The target is a tail assembly chaperone, with this sequence: MTRKQKSPRAKAFELIGVYKKLYREKYGRLPLMNSNALQWGFMAAIDDLEYGNARKALEYFFTCESPGHDVQVFLNKYDKLHENRLRVEEDARKRVERLRKTAALVAALDKKNEEAVSGEH

The starting nanobody, numbered sequentially along its chain, is: EVQLVESGGGLVKPGGSLRLSCAASGFTIRRHPTAWFRQAPGKEREFVSAIFRRGMIDYVDSVKGRFTISRDNAKNSLYLQMNSLRAEDTAVYYCAARIKDPETGEIVTYWGQGTLVTVSS

Every structure here, and every gain, loss or tie, is a computational estimate rather than a measurement.

The binder's Arg98, in CDR3, rests against the target's Trp40 and hydrogen-bonds to the backbone of its Leu75. Is the Arg98Gln variant a poorer binder than the starting design? No, it is predicted to be about equivalent. Glutamine keeps the Trp40 contact and gives up the hydrogen bond, while binder Met56 picks up target Met43. That bond therefore seems dispensable. The starting design remains the baseline.

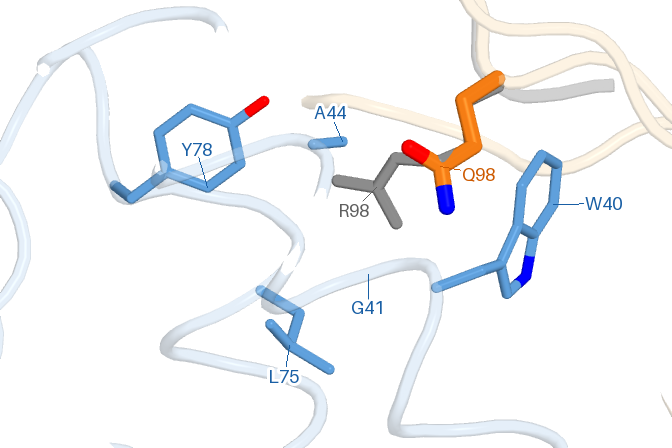
Arg98Gln, with the old side chain gray, the new one orange, and target Trp40, Gly41, Ala44, Leu75 and Tyr78 blue. Only one of the repeated predictions is pictured each time, with dashes for its possible hydrogen bonds; only those that persist from model to model count as bonds in the text.

Binder Ala35, in CDR1, touches target Trp40, and the backbone of binder Tyr59, in CDR2, hydrogen-bonds to target Arg9. How would you characterise the impact of Ala35Asp with Tyr59Trp on the bound state? It is predicted to be destabilised, so neither change is kept. Asp35 hydrogen-bonds to Trp40, but the binder shifts, its Phe37, Phe47 and Ala96 all leave that ring, and Trp59 only grazes Arg9. A charge may be unwelcome in the nonpolar cradle around Trp40, though either change could be responsible.

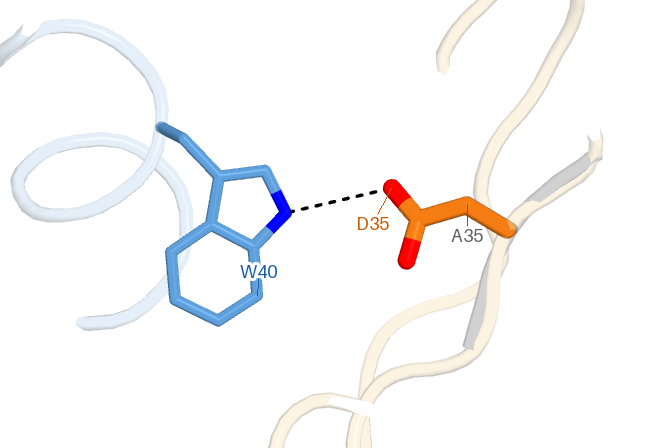
Ala35Asp beside target Trp40, with the old binder laid onto the new pose.

In the binder's CDR3, Ala96 lies against target Trp40, and Glu106 against target Asn76 and Lys77. Would Ala96Tyr with Glu106Gln be a gain or a loss for binding? A large predicted loss, and the baseline stands. The variant cannot be placed reliably on the target, so there are no new contacts to interpret. Tyrosine might crowd Trp40, but its effect is not separated from that of the glutamine.

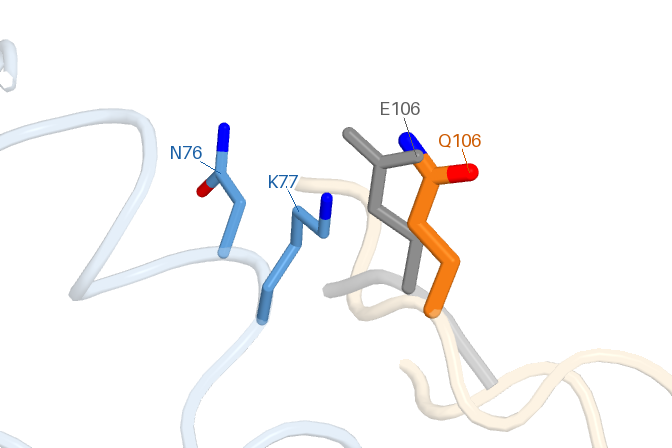
Glu106Gln with target Asn76 and Lys77.

Binder Phe52, in CDR2, spans target Trp40, Met43, Ala44 and Asp47. Is a variant combining Phe52Trp with Glu106Asp, next to target Asn76 and Lys77, a poorer binder than the baseline? Yes, it is predicted to be poorer, and it is set aside. Trp52 holds the nonpolar contacts but loses Asp47, which now forms a salt bridge with binder Arg54 in place of their former packing. Asp106 leaves Asn76 and bridges to Lys77. The larger ring may fit less well, and the new charge pairs apparently do not make up the cost.

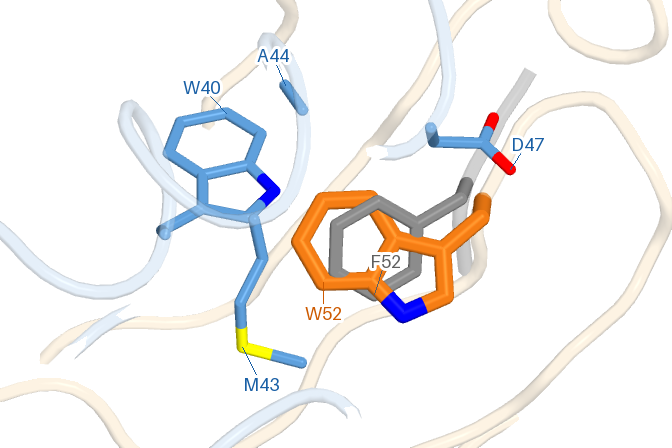
Phe52Trp with target Trp40, Met43, Ala44 and Asp47.

Binder Pro33, in CDR1, sits against target Trp40. What does Pro33Ala do to the bound state? It is predicted to stabilise it, and this variant becomes the baseline. Alanine only brushes target Trp40 and Ala44, while binder Met56 gains contact with target Met43. Less contact at the changed position does not readily explain a gain; perhaps a smaller residue with a freer backbone lets its neighbours settle.

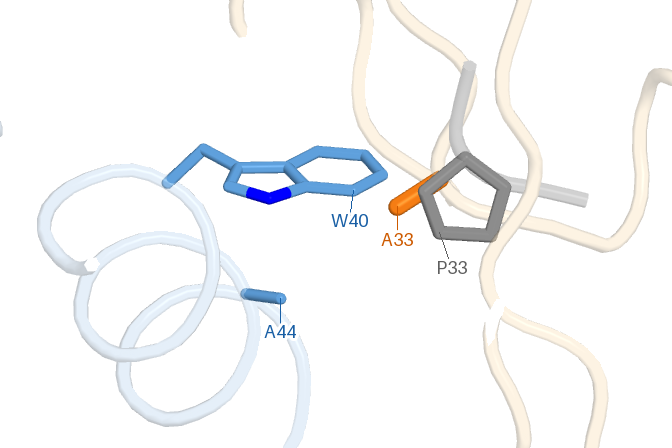
Pro33Ala with target Trp40 and Ala44.

In the binder's CDR2, Ala50 now just reaches target Trp40, while Asp58 forms a salt bridge with target Arg9 and touches Met43. Would Ala50Tyr with Asp58Trp be a gain or a loss? A large computed loss, so both are dropped. Tyr50 meets target Trp40 and Met43, and Trp58 meets Pro8 and Arg9. However, binder Phe52 trades Trp40 and Ala44 for Pro8, and binder Arg54 loses its backbone hydrogen bond to target Asp47. The added rings probably push CDR2 out of a better arrangement.

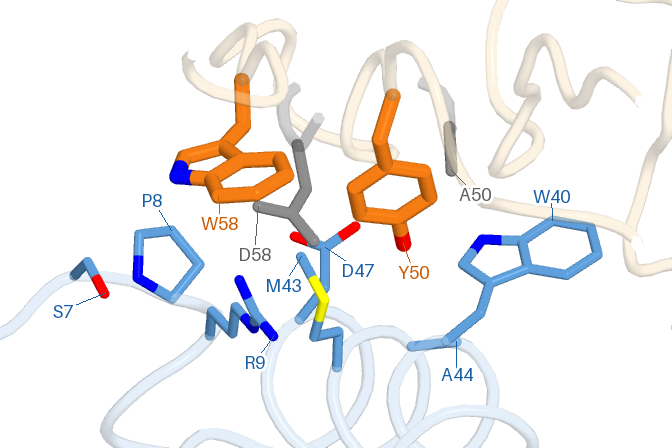
Asp58Trp and Ala50Tyr with target Pro8, Arg9, Trp40, Met43 and their neighbours.

Binder Met56, in CDR2, contacts target Pro8, Met43 and Asp47, while Thr104, in CDR3, skims target Lys80. Does Met56Tyr with Thr104Gln make a poorer binder? No, the prediction is about the same, and the baseline is retained. Tyr56 covers Pro8 and Met43 without Asp47, and Gln104 stays at the fringe of Lys80. An aromatic ring seems able to stand in for methionine on this nonpolar patch.

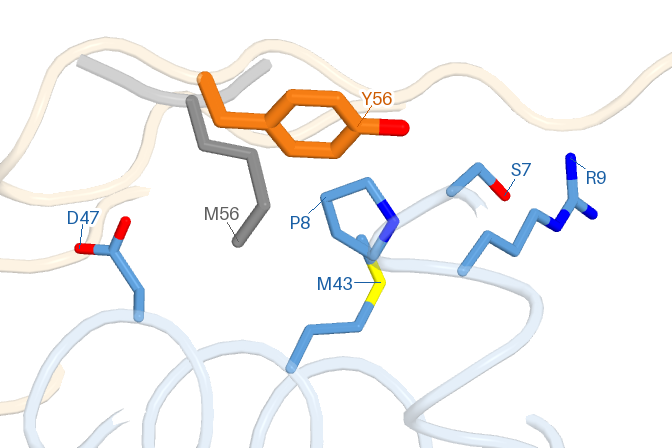
Met56Tyr with target Ser7, Pro8, Arg9, Met43 and Asp47.

Binder Ala96 offers its methyl group to target Trp40. How would you characterise the impact of Ala96Val? The modelled bound state is about as stable as before, so alanine stays. Valine touches the same ring. There appears to be room for a little more nonpolar bulk, although the earlier tyrosine variant suggests a limit.

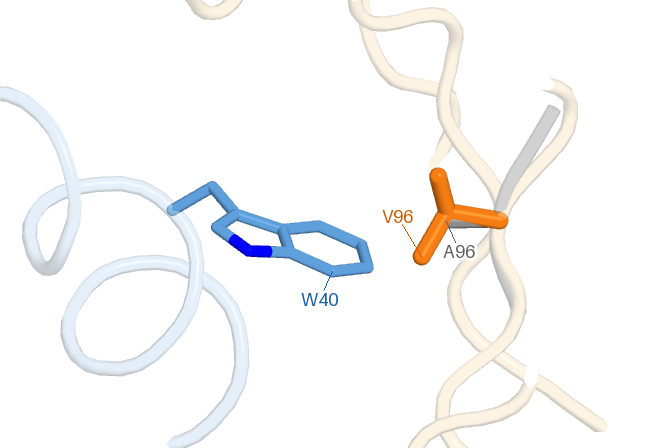
Ala96Val beside target Trp40.

Binder Asp58 pairs with target Arg9 and touches Met43, and in this baseline binder Glu106 pairs with target Lys77. Would Asp58Gln with Glu106Asp be a gain or a loss? Neither, by prediction, and neither is adopted. Gln58 lies against Pro8 and Met43 without the salt bridge, while Asp106 bridges to both Lys77 and Lys80. In the binder's framework, Asp61 pairs with Arg9 and Phe47 reaches target Gln39 and Met43. Meanwhile binder Met56 lets go of Met43, and Tyr59 loses its bond to Arg9. These exchanges may roughly cancel.

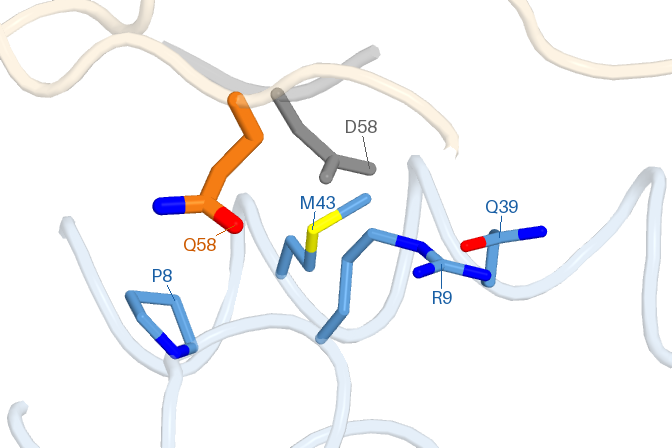
Asp58Gln with target Pro8, Arg9, Gln39 and Met43.

Binder Ala35 adjoins target Trp40, while Arg53, in CDR2, makes a salt bridge with target Asp48 and a backbone hydrogen bond to Asp47. Is the variant with Ala35Tyr and Arg53Glu a poorer binder? Yes, it is predicted to be far poorer, and it is discarded. No dependable bound arrangement emerges. Tyrosine could take space that Trp40 needs, and glutamate could be repelled by the target's aspartates, but the two explanations cannot be told apart.

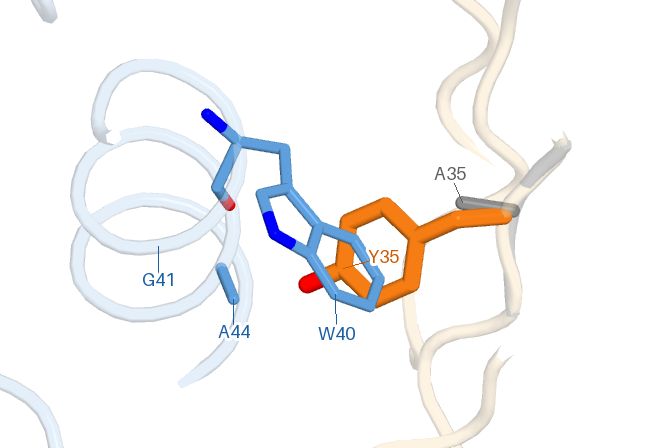
Ala35Tyr laid onto the earlier design's pose, with target Trp40, Gly41 and Ala44.

Binder Arg54, in CDR2, lies along target Asp47 and hydrogen-bonds with it, while binder Asp58 engages target Arg9 and Met43. How does Arg54Ser with Asp58Ala affect the bound state? It is predicted to be stabilised, and both changes join Pro33Ala in the baseline. Ser54 hydrogen-bonds to Asp47 through both backbone and side chain, and Ala58 keeps Met43 without the salt bridge. Binder Phe47 gains contacts with target Gln39 and Met43 and a backbone hydrogen bond to Asn36, although Met56 loses Met43 and Tyr59 its bond to Arg9. Smaller side chains may let the framework seat more closely, but the credit belongs to the pair.

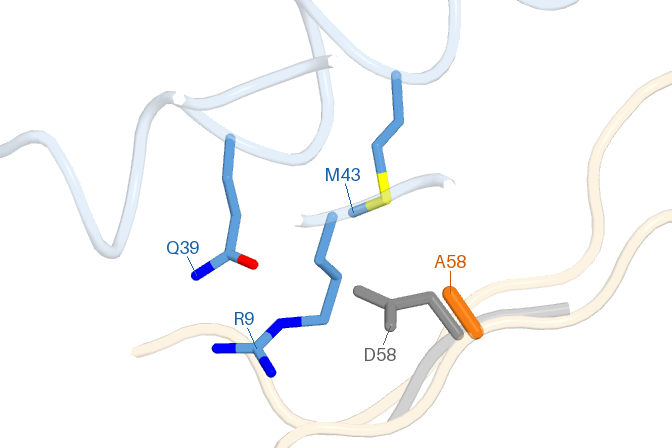
Asp58Ala with target Arg9, Gln39 and Met43.

Binder Ala58 now touches target Met43, and Tyr59 hardly reaches target Arg9. Would Ala58Tyr with Tyr59Leu be a gain or a loss? Neither one is predicted, so the baseline holds. Tyr58 spreads over target Pro8, Arg9 and Met43, while Leu59 makes no lasting contact. Binder Asp61 loses its salt bridge with Arg9, and Met56 parts from target Asp47, which may offset the wider packing. Position 58 thus seems able to accommodate a ring.

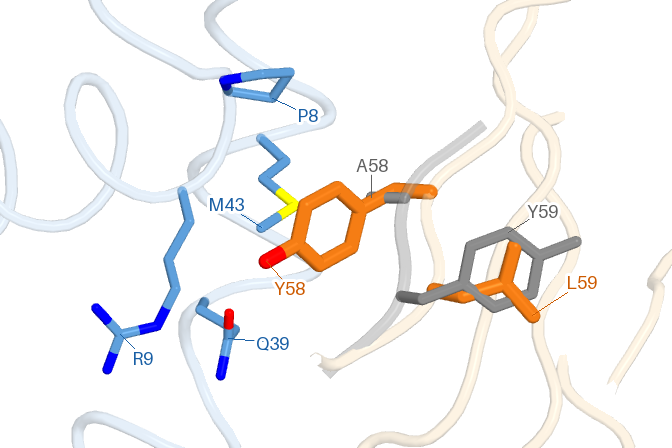
Ala58Tyr and Tyr59Leu with target Pro8, Arg9, Gln39 and Met43.

In the binder's CDR3, Glu103 has no consistent partner, while Glu106 forms a salt bridge with target Lys77. Does Glu103Leu with Glu106Asp give a poorer binder? No, an equivalent one is expected, and the changes are not carried forward. Leu103 also finds no partner, Asp106 bridges to Lys77 and Lys80, and binder Arg98 loses contact with target Gly41. Either acid seems to suit these lysines, with little to gain from the extra charge pair.

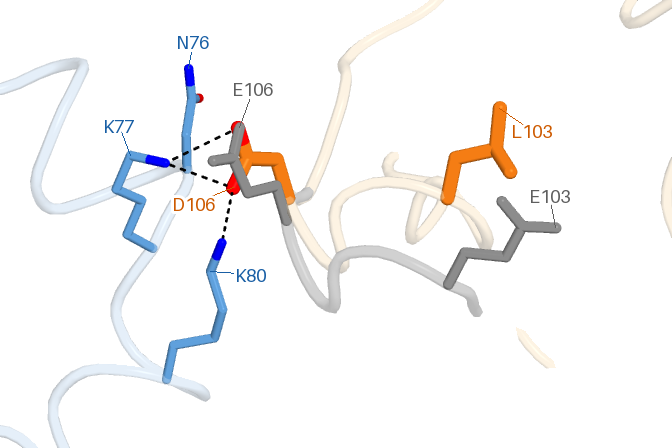
Glu106Asp and Glu103Leu with target Asn76, Lys77 and Lys80.

Binder Ala33 makes only glancing contact with target Trp40 and Ala44. How would you characterise the impact of Ala33Leu? The bound state is predicted to be destabilised, so alanine stays. Leucine does press against Trp40, but binder Phe52 loses that ring, and the backbone hydrogen bonds from binder Phe47 to target Asn36 and from binder Arg53 to target Asp47 disappear. Since alanine outperforms both proline and leucine, bulk here probably interferes with more useful contacts.

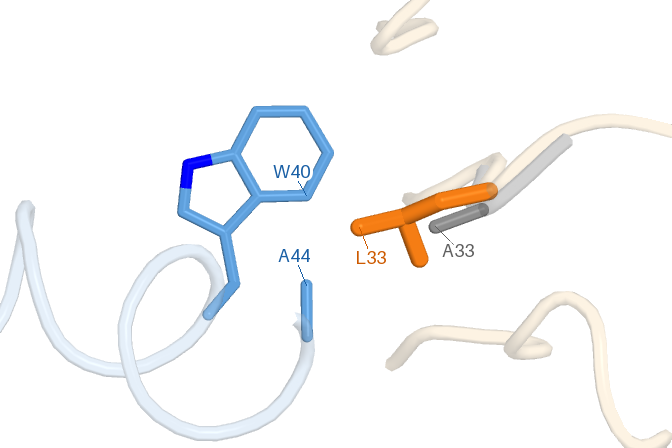
Ala33Leu with target Trp40 and Ala44.

Binder Thr34, in CDR1, scarcely meets target Trp40. Would Thr34Met be a gain or a loss for binding? Neither, as computed, and the baseline is unchanged. Methionine is just as marginal to Trp40, which suggests that this side chain contributes little to the interface.

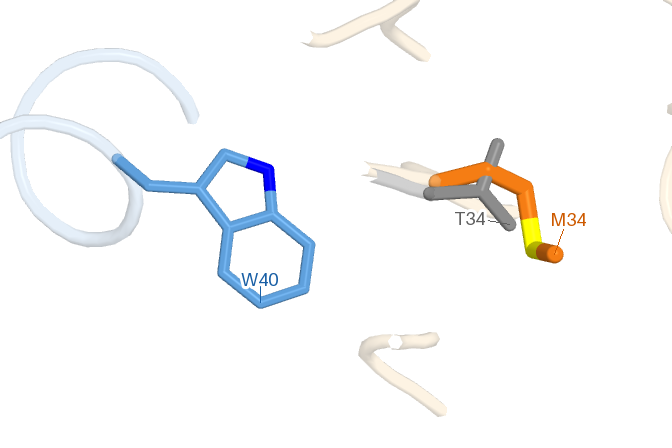
Thr34Met near target Trp40.

The best design overall carries Pro33Ala, Arg54Ser and Asp58Ala. It has a confidently modelled interface and is predicted to be a far better binder than the start. Its sequence is: EVQLVESGGGLVKPGGSLRLSCAASGFTIRRHATAWFRQAPGKEREFVSAIFRSGMIAYVDSVKGRFTISRDNAKNSLYLQMNSLRAEDTAVYYCAARIKDPETGEIVTYWGQGTLVTVSS

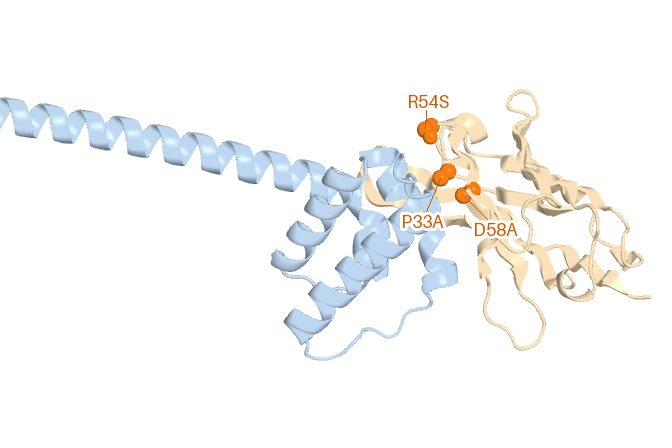
The whole final complex, with the target pale blue, the binder pale orange, and the side chains from Pro33Ala, Arg54Ser and Asp58Ala as orange spheres.

Above all, the predictions favor a largely nonpolar cradle for the target's Trp40. The binder builds it from aromatic Phe37, Phe47 and Phe52, small Ala35 and Ala96, and Arg98 and Thr109. Valine is tolerated at 96 and glutamine at 98, while alanine is the best residue tried at nearby position 33. Binder Phe47, Phe52 and Ala58 extend the packing over target Met43, and Met56 covers target Pro8.

Around this core, the favored design matches the target's polar groups. Binder Arg53 pairs with target Asp48, and Ser54 hydrogen-bonds to Asp47, the serine having brought its gain together with Ala58. Binder Asp61 meets target Arg9, Lys100 meets target Asp79, an acid at 106 meets target Lys77, and Ile107 bonds backbone to backbone with target Asn76. Several of these positions are never varied, so their individual worth is unknown.

The predictions disfavor leucine at binder position 33. With less certainty, because the changes come in pairs, they also disfavor a charge at 35, large rings at 35, 50 or 96, tryptophan at 52 and an acid at 53. A new contact or salt bridge is no guarantee of a predicted gain: this target appears to reward small side chains that leave room for the binder's existing aromatic rings to settle around Trp40 and Met43.